Nanobody mutants against a D-Ala-D-Ala carboxypeptidase family metallohydrolase from Campylobacter jejuni

Target sequence: MKNNPYFKESEFKCKCGKCELPQNVPSDELIDILCEIREHYNAPVIINSGYRCKEHNAEVGGAPKSQHTLGSAADFVVKGVKTEEVHQYVLNTYGERGLGIA
Starting nanobody sequence: EVQLVESGGGVVQPGGSLRLSCVASRIILSERSTAWYRQTPGNQRDWLATIFERGVLQYADSVKGRFTVSRDNAKNTVYLQMNSLRPEDTALYYCRDIRTGYWGQGTLVTVSS

Modelled complex:
Amino acid sequence: MKNNPYFKESEFKCKCGKCELPQNVPSDELIDILCEIREHYNAPVIINSGYRCKEHNAEVGGAPKSQHTLGSAADFVVKGVKTEEVHQYVLNTYGERGLGIA
Amino acid sequence: EVQLVESGGGVVQPGGSLRLSCVASRIILSERSTAWYRQTPGNQRDWLATIFERGVLQYADSVKGRFTVSRDNAKNTVYLQMNSLRPEDTALYYCRDIRTGYWGQGTLVTVSS
């Protein structure tokens, strides 16, 4: 994971509890965007789901080629900001980058 | 379509200073976040500093106190002032527009005696 001011690798580990983050996961691009969102709202960004191994991804009903299995997706909330507002901001700002950011 | 052009790289002695520039076209840097990175051969690009939309500054620990980011809105330019340069600062330096993910082409900084 690239150096950054806000996030630790532990926040992105697969929820299965049995695997480690692959090398270069989360992607630099994902971390850059999450940091920009953190600064935009000036509020904690809480990662609900980051990397998923293929087994865990299947268990939660994820698509076989989910960007979570590639380390380029995260589900998150911004503390104190409504989910729909953050969702709209992400779509308007980053929607053309084709990332699994939610 | 979006272009970022870095300049100001060169050869300096240890302890010297350089100012790098990142000039943008087709985007307005004062309305978005710009980051500086550097890269040595065989390694990933290392984040150095970011200036956010509102002017908040963040620095990697390795450059804090030596490097300063500033922005000139009239020139649509972000600067990286590098002081107290060391041989390990030798690298290709890039700016990046965080919103689009686009990189500049890089400017080479060499610190050697």

Every structure and every effect on binding described here was computed from models, and none has been tested in the laboratory. Residues are numbered sequentially along each chain.

1. The first mutant, R54W/T100V, was made on the starting design. Binder R54, in CDR2, used its side chain to hydrogen-bond to the backbone of target E39. Binder T100, in CDR3, only grazed target R97. The mutant was predicted to bind far worse, so the starting design stayed the running best. The model gave no reliable placement for W54 or V100. Tryptophan is bulky and lacks arginine's charge, which may have mattered at 54, but the two mutations were not separated.

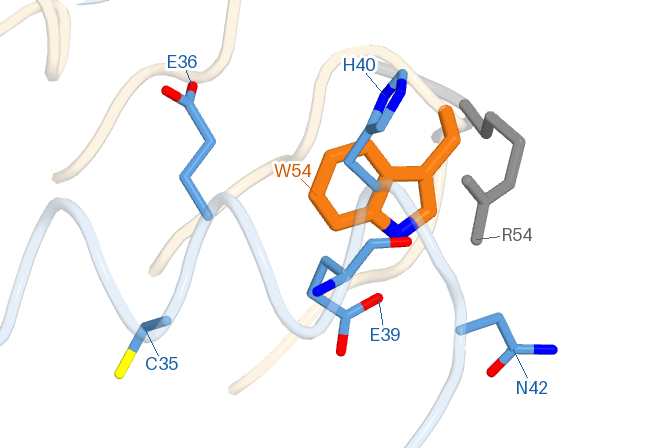
R54W, with the old side chain in gray, the new one in orange and target residues C35, E36, E39, H40 and N42 in blue, laid onto the earlier design's pose. The close-ups each come from a single predicted structure, whose polar contacts are dashed; the discussion ignores those that don't recur across predictions.

2. F52L/T100G was also made on the starting design. Binder F52, in CDR2, lay against target E39, while T100 had its slight contact with R97. This mutant came out ahead in the prediction and became the running best. L52 touched both P5 and E39 of the target, and G100 still only brushed R97. Nearby, R54 gained a backbone hydrogen bond to E39 and V56 reached P5, though Y37 lost its hydrogen bond to D32. The smaller side chain at 52 may have let CDR2 settle closer, but T100G could have contributed too.

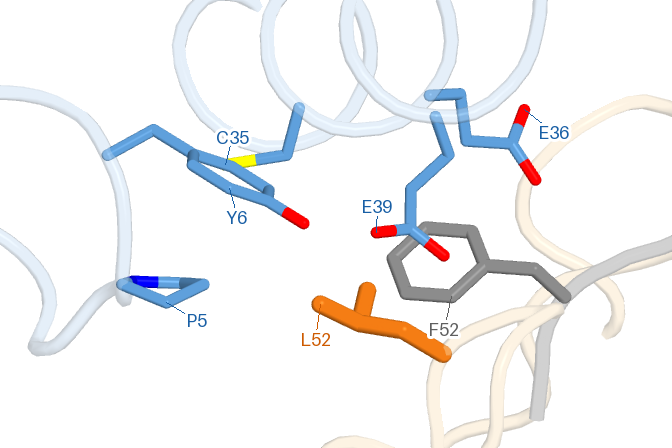
F52L, shown with target residues P5, Y6, C35, E36 and E39.

3. R32E changed a CDR1 residue of the binder that made only marginal contact with target E36. Predicted affinity decreased sharply, and the running best was kept. No dependable position emerged for E32. The likely reason is charge: the mutation replaced a positive side chain with a negative one close to an acidic target residue.

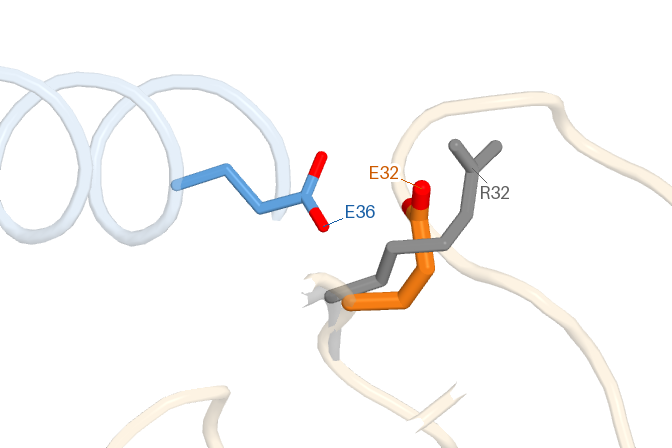
R32E, laid onto the earlier design's pose, with target residue E36.

4. Q58R/R96K paired a CDR2 mutation with one in CDR3. Binder Q58 rested on target N4 and P5. Binder R96 formed a salt bridge with target E29, although it also sat near the like-charged R97. By the model, the mutant was much less likely to bind, and the running best did not change. Neither new side chain could be placed with confidence. Lysine keeps the positive charge at 96, whereas arginine adds one at 58, but this mutant alone could not say which change did the harm.

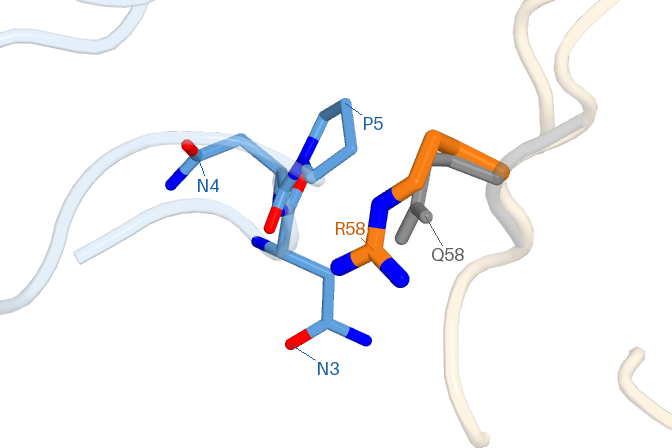
Q58R, laid onto the earlier design's pose, with target residues N3, N4 and P5.

5. E53K reversed the charge of a CDR2 residue whose backbone hydrogen-bonded to target E39. The mutant fell far behind in the prediction and was not carried forward. K53 had no trustworthy placement. A lysine might have been expected to suit the neighboring acid, so the contacts do not explain this loss.

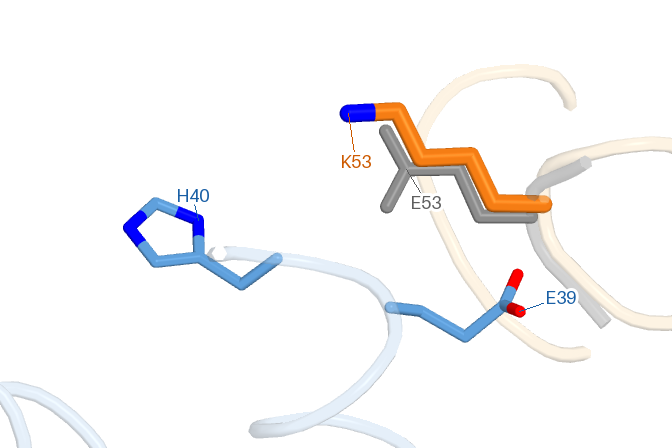
E53K, laid onto the earlier design's pose, with target residues E39 and H40.

6. I98L/G100Y altered two CDR3 positions. Binder I98 nestled against target D32 and E36 and made a backbone hydrogen bond to R97; G100 was at the fringe, near R97. The mutant was predicted to bind far worse, leaving the running best in place. The model was unsure where both new residues belonged. Tyrosine puts a large ring where glycine had no side chain, so crowding is possible, but I98L may equally have been at fault.

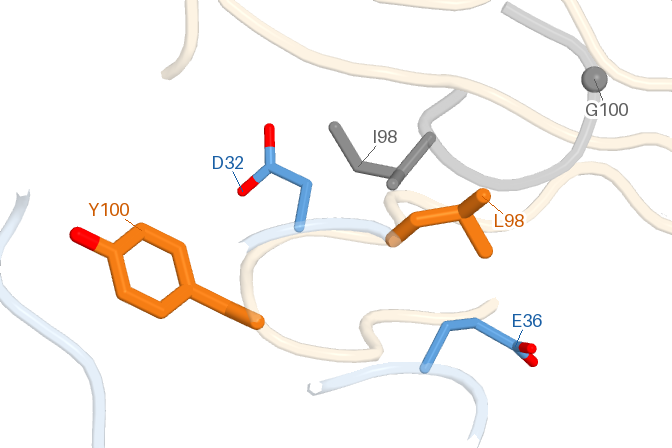
I98L and G100Y, shown with target residues D32 and E36.

7. L57I exchanged one greasy CDR2 side chain for another of the same size. Binder L57 had no lasting contact with the target. The mutant was predicted to bind better and became the running best. I57 did not touch the target either, but its neighbor Q58 now reached N3. The effect was probably indirect, with isoleucine's different shape slightly shifting the loop.

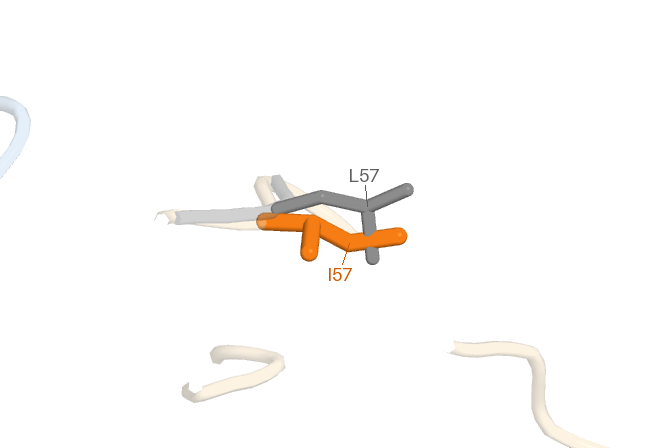
L57I, in a region where no target residue is close enough to be drawn.

8. E53K/R96K brought together two mutations already seen in other mutants. The backbone of binder E53 hydrogen-bonded to target E39, with the two acidic side chains close together, and R96 held its salt bridge with E29. Predicted affinity decreased greatly, and the running best stood. The model settled on no position for either lysine. E53K had already failed alone, so it could account for this result by itself; the effect of R96K remained open.

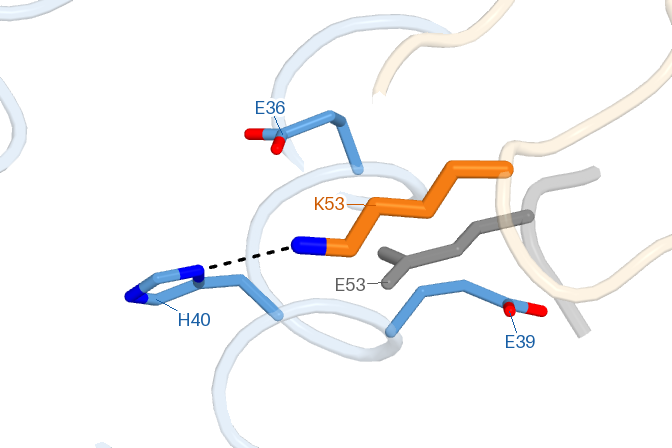
E53K, shown with target residues E36, E39 and H40.

9. V56P tested a CDR2 residue that lay against target P5. The mutant came out behind in the prediction, though not by a wide margin, and was dropped. P56 still touched P5, so the listed contact does not explain the loss. Proline's rigidity may have strained the loop.

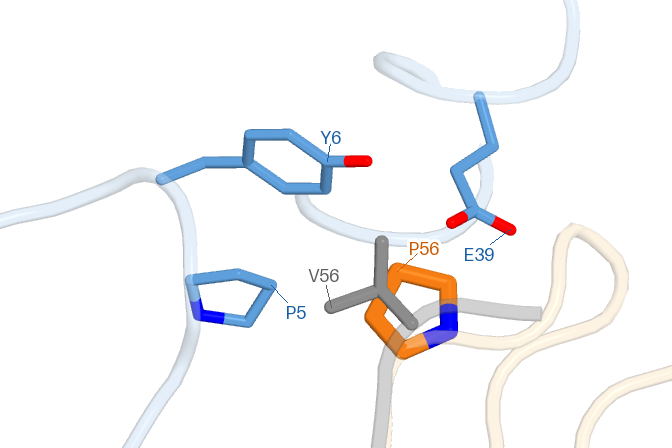
V56P, shown with target residues P5, Y6 and E39.

10. Q58S/I98K changed CDR2 and CDR3 together. Binder Q58 covered target N3, N4 and P5, while I98 sat against D32 and E36 and kept its backbone hydrogen bond to R97. The mutant was much less likely to bind, by the model, and the running best remained. Neither replacement was placed reliably. Serine is shorter than glutamine, and lysine swaps a greasy side chain for a charged one; either change could be to blame.

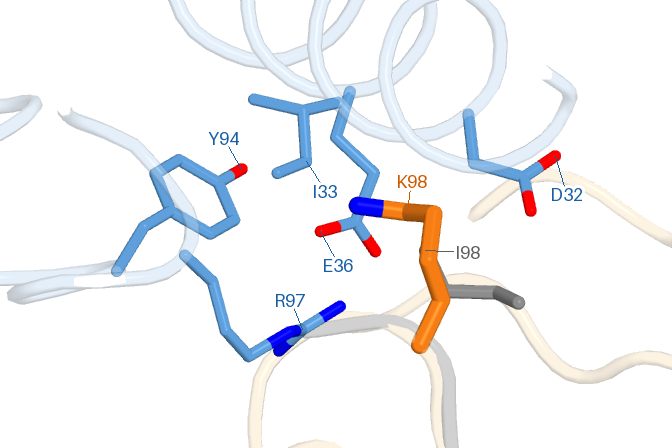
I98K, laid onto the earlier design's pose, with target residues D32, I33, E36, Y94 and R97.

11. V56I/R96I enlarged the CDR2 side chain resting on target P5 and replaced the CDR3 arginine bridged to E29. The result was a large drop in predicted affinity, with no change of running best. Neither isoleucine had a dependable pose. Losing the positive charge opposite E29 is the more drastic chemical change, but the pair does not prove it was the cause.

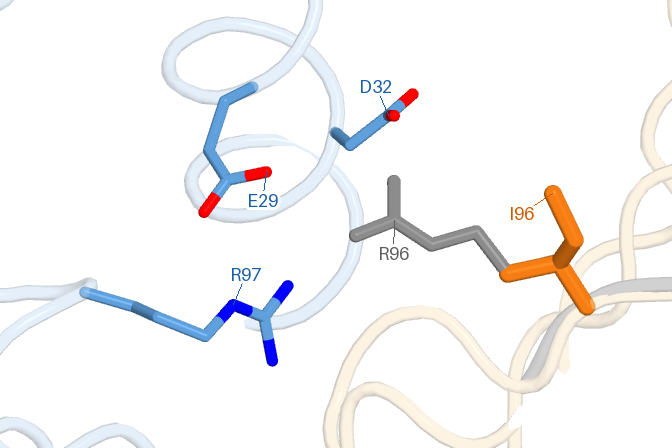
R96I, laid onto the earlier design's pose, with target residues E29, D32 and R97.

12. E53Y/I98L revisited two positions. The backbone of binder E53 hydrogen-bonded to target E39, and I98 filled its place beside D32 and E36 while its backbone bonded to R97. The mutant was predicted to bind far worse and was set aside. The model could not fix either new side chain. Leucine matches isoleucine in size but not in shape, which may matter in a close fit; the share due to E53Y is unknown.

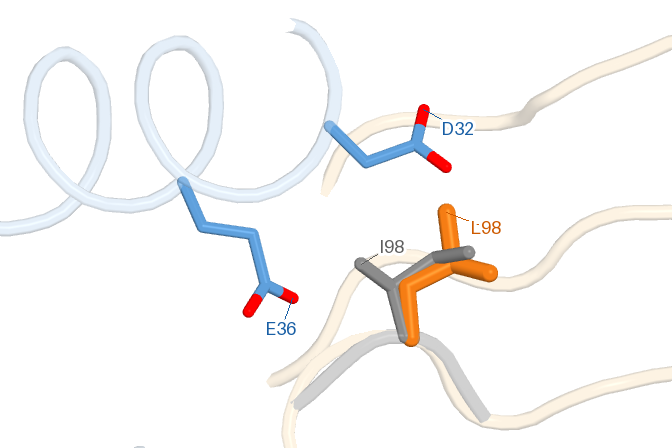
I98L, laid onto the earlier design's pose, with target residues D32 and E36.

13. R54V/R99H removed two arginines. Binder R54 hydrogen-bonded to target E39 through both its backbone and its side chain, and also touched N42. Binder R99, in CDR3, lay against T93 and made backbone hydrogen bonds to E36 and R97. The mutant trailed far behind in the prediction, so the running best held. V54 and H99 had no confident placement. Valine cannot replace arginine's side-chain hydrogen bond, a plausible part of the loss, though R99H was never tested apart from it.

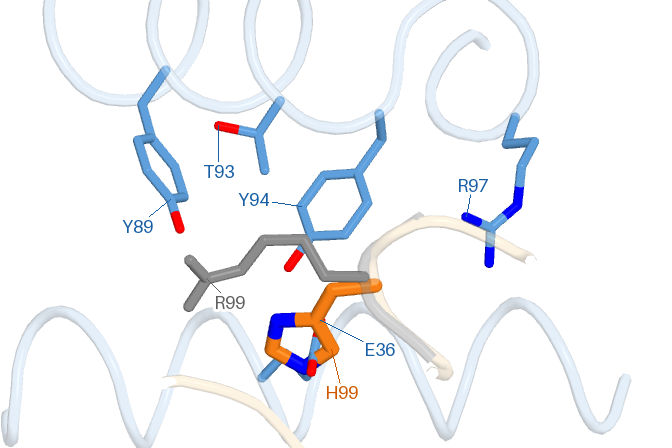
R99H, laid onto the earlier design's pose, with target residues E36, Y89, T93, Y94 and R97.

14. L52F/G100Q returned phenylalanine to 52 and put a longer polar side chain at 100. Binder L52 touched target P5 and E39; G100 barely met R97. Predicted affinity decreased by a large amount, and the running best was retained. F52 now lay against C35 and E39, Q100 made a backbone hydrogen bond to R97, and Y37 regained its bond to D32. Against that, backbone hydrogen bonds from E53 to E39 and from R99 to E36 disappeared. These mixed changes do not clearly explain so large a loss.

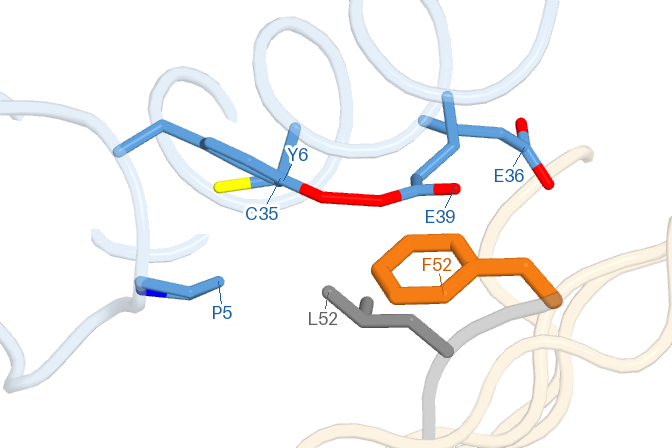
L52F, shown with target residues P5, Y6, C35, E36 and E39.

15. I98W tested the CDR3 isoleucine on its own. Binder I98 contacted target D32 and E36, with a backbone hydrogen bond to R97. The mutant was predicted to bind far worse and was not kept. W98 could not be positioned with any certainty. Tryptophan is much larger than isoleucine and was probably too big for the space.

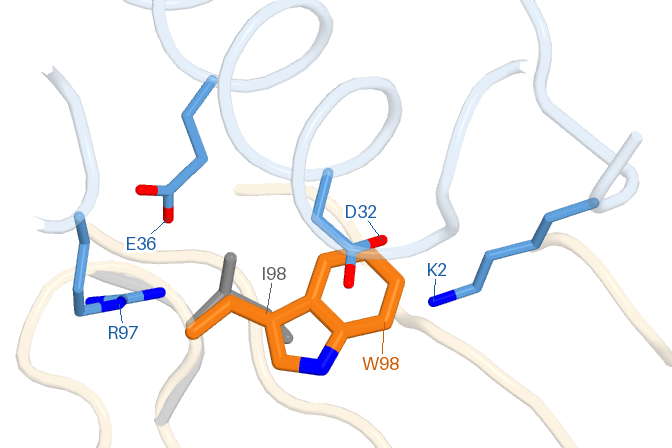
I98W, laid onto the earlier design's pose, with target residues K2, D32, E36 and R97.

16. Q58R tested the CDR2 glutamine on its own. Binder Q58 lay over target N3, N4 and P5. By the model, the mutant was far less likely to bind, and the running best was unchanged. R58 found no settled place. A longer, charged side chain may suit this uncharged patch poorly. The result also shows that Q58R alone was enough to spoil a design, as its earlier pairing with R96K had left unclear.

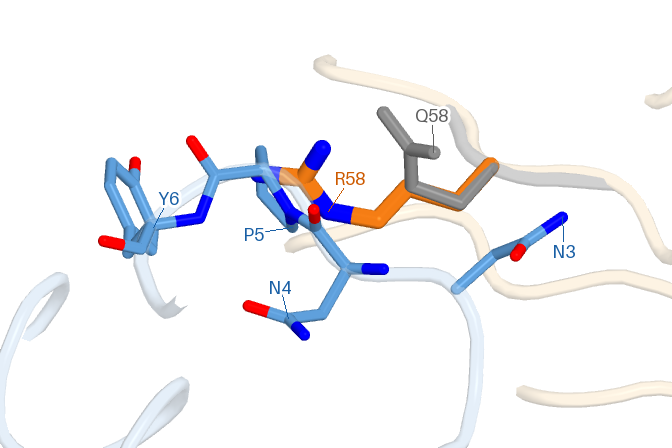
Q58R, laid onto the earlier design's pose, with target residues N3, N4, P5 and Y6.

17. L52F/R96K combined the return to phenylalanine with the lysine swap. Binder L52 touched target P5 and E39, and R96 was bridged to E29 but close to R97. The mutant came out ahead in the prediction and became the running best. F52 now met Y6, C35, E36 and E39, and K96 formed salt bridges with both E29 and D32. Y37 bonded to D32 and Q44 to N24, while S33 and E53 lost backbone hydrogen bonds to E36 and E39. Broader aromatic contact and a charge shared between two acids may both have helped; their shares are unknown.

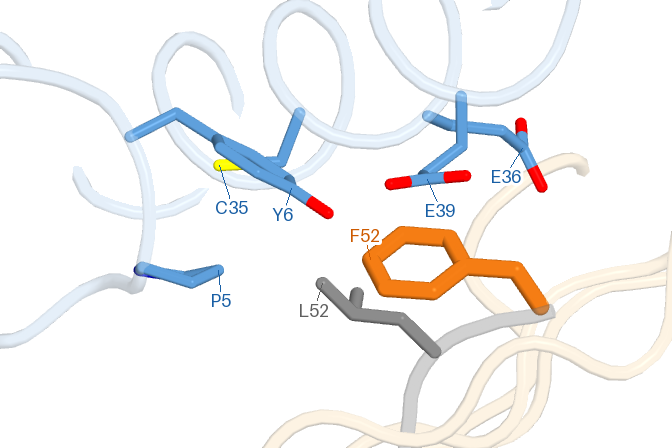
L52F, shown with target residues P5, Y6, C35, E36 and E39.

18. F52H replaced the phenylalanine that lay against target Y6, C35, E36 and E39. Predicted affinity decreased sharply, and the running best stayed. H52 kept C35 and E39 but lost Y6 and E36. S33 recovered its backbone hydrogen bond to E36, and W47 its contact with K2, without making up the difference. Leucine had served at 52 in an earlier running best, so histidine's polarity is a likelier problem than its smaller size.

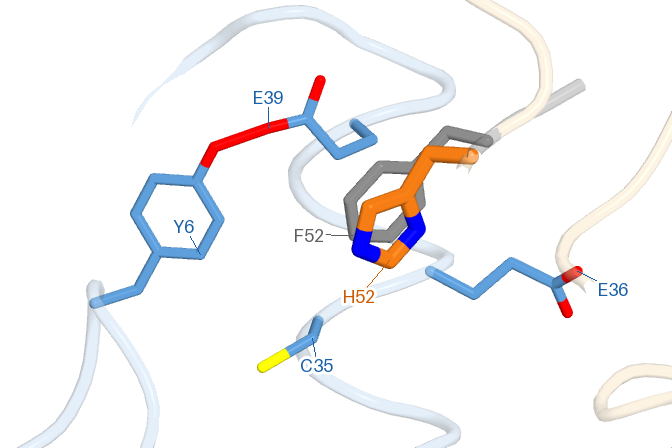
F52H, shown with target residues Y6, C35, E36 and E39.

19. S33T/G101L changed CDR1 and CDR3. Binder S33 hydrogen-bonded to target E36 and lay against it, while G101 came only lightly near E29 and R97. The mutant was predicted to bind far worse, and the running best was not replaced. Neither T33 nor L101 was placed dependably. Both mutations add bulk, so crowding is a reasonable guess, but the pair cannot show where.

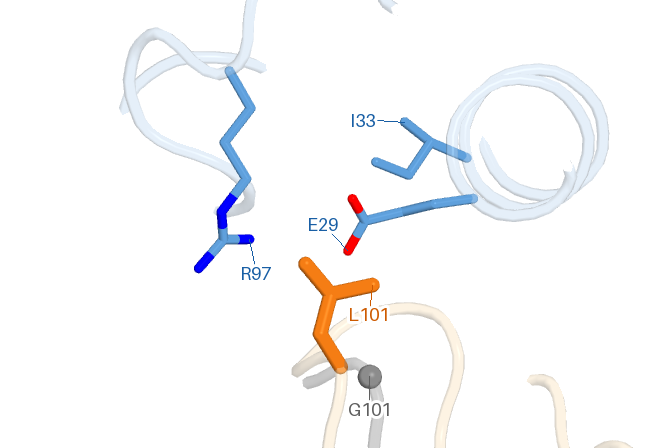
G101L, shown with target residues E29, I33 and R97.

The overall best was therefore the L52F/R96K mutant of paragraph 17. It differs from the starting design by L57I, R96K and T100G, with position 52 back at its original phenylalanine. It was predicted to bind far better than the start, with moderate confidence in the modeled interface.

Final nanobody sequence: EVQLVESGGGVVQPGGSLRLSCVASRIILSERSTAWYRQTPGNQRDWLATIFERGVIQYADSVKGRFTVSRDNAKNTVYLQMNSLRPEDTALYYCKDIRGGYWGQGTLVTVSS

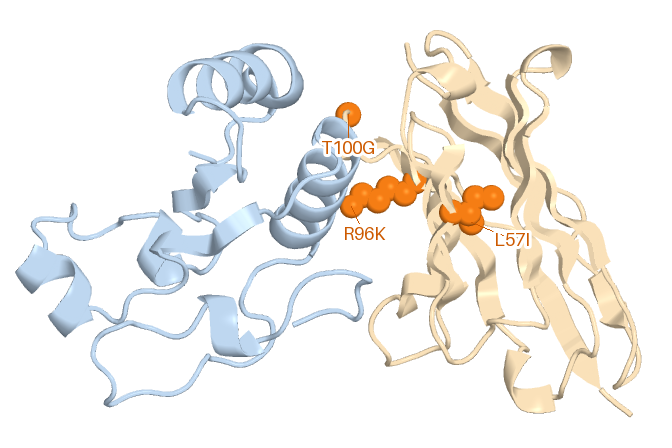
The whole final complex, with the target in pale blue, the binder in pale orange and the side chains that differ from the start as orange spheres.

What the predictions favor on this target is a binder that meets an acidic helix with positive charge and fills the neighboring surface with well-fitted, mostly uncharged side chains. At 96, a positive residue suits E29 and D32; lysine was in the best design, while isoleucine appeared only in a failed pair. At 98, isoleucine beside D32 and E36 looks hard to replace: tryptophan failed alone, and leucine and lysine failed in pairs. At 52, a greasy side chain is favored. Both leucine and phenylalanine appeared in successful mutants, but histidine did not.

At 58, glutamine fits the area around P5 and Y6, and arginine is best avoided. Valine is preferred to proline at 56. Position 53 is best left as glutamate, since lysine failed there even though the contacts do not say why. R54 and R99 are also safer kept, though their replacements were tested only in pairs. In CDR1, S33 contacts E36, and a negative charge at 32 is to be avoided. Glycine at 100 was carried into the best design, and the larger residues tried at 100 and 101 all came in failed pairs, so small residues there are a cautious preference. Finally, L57I suggests that a residue without target contact can still matter, perhaps by shaping the loop around it.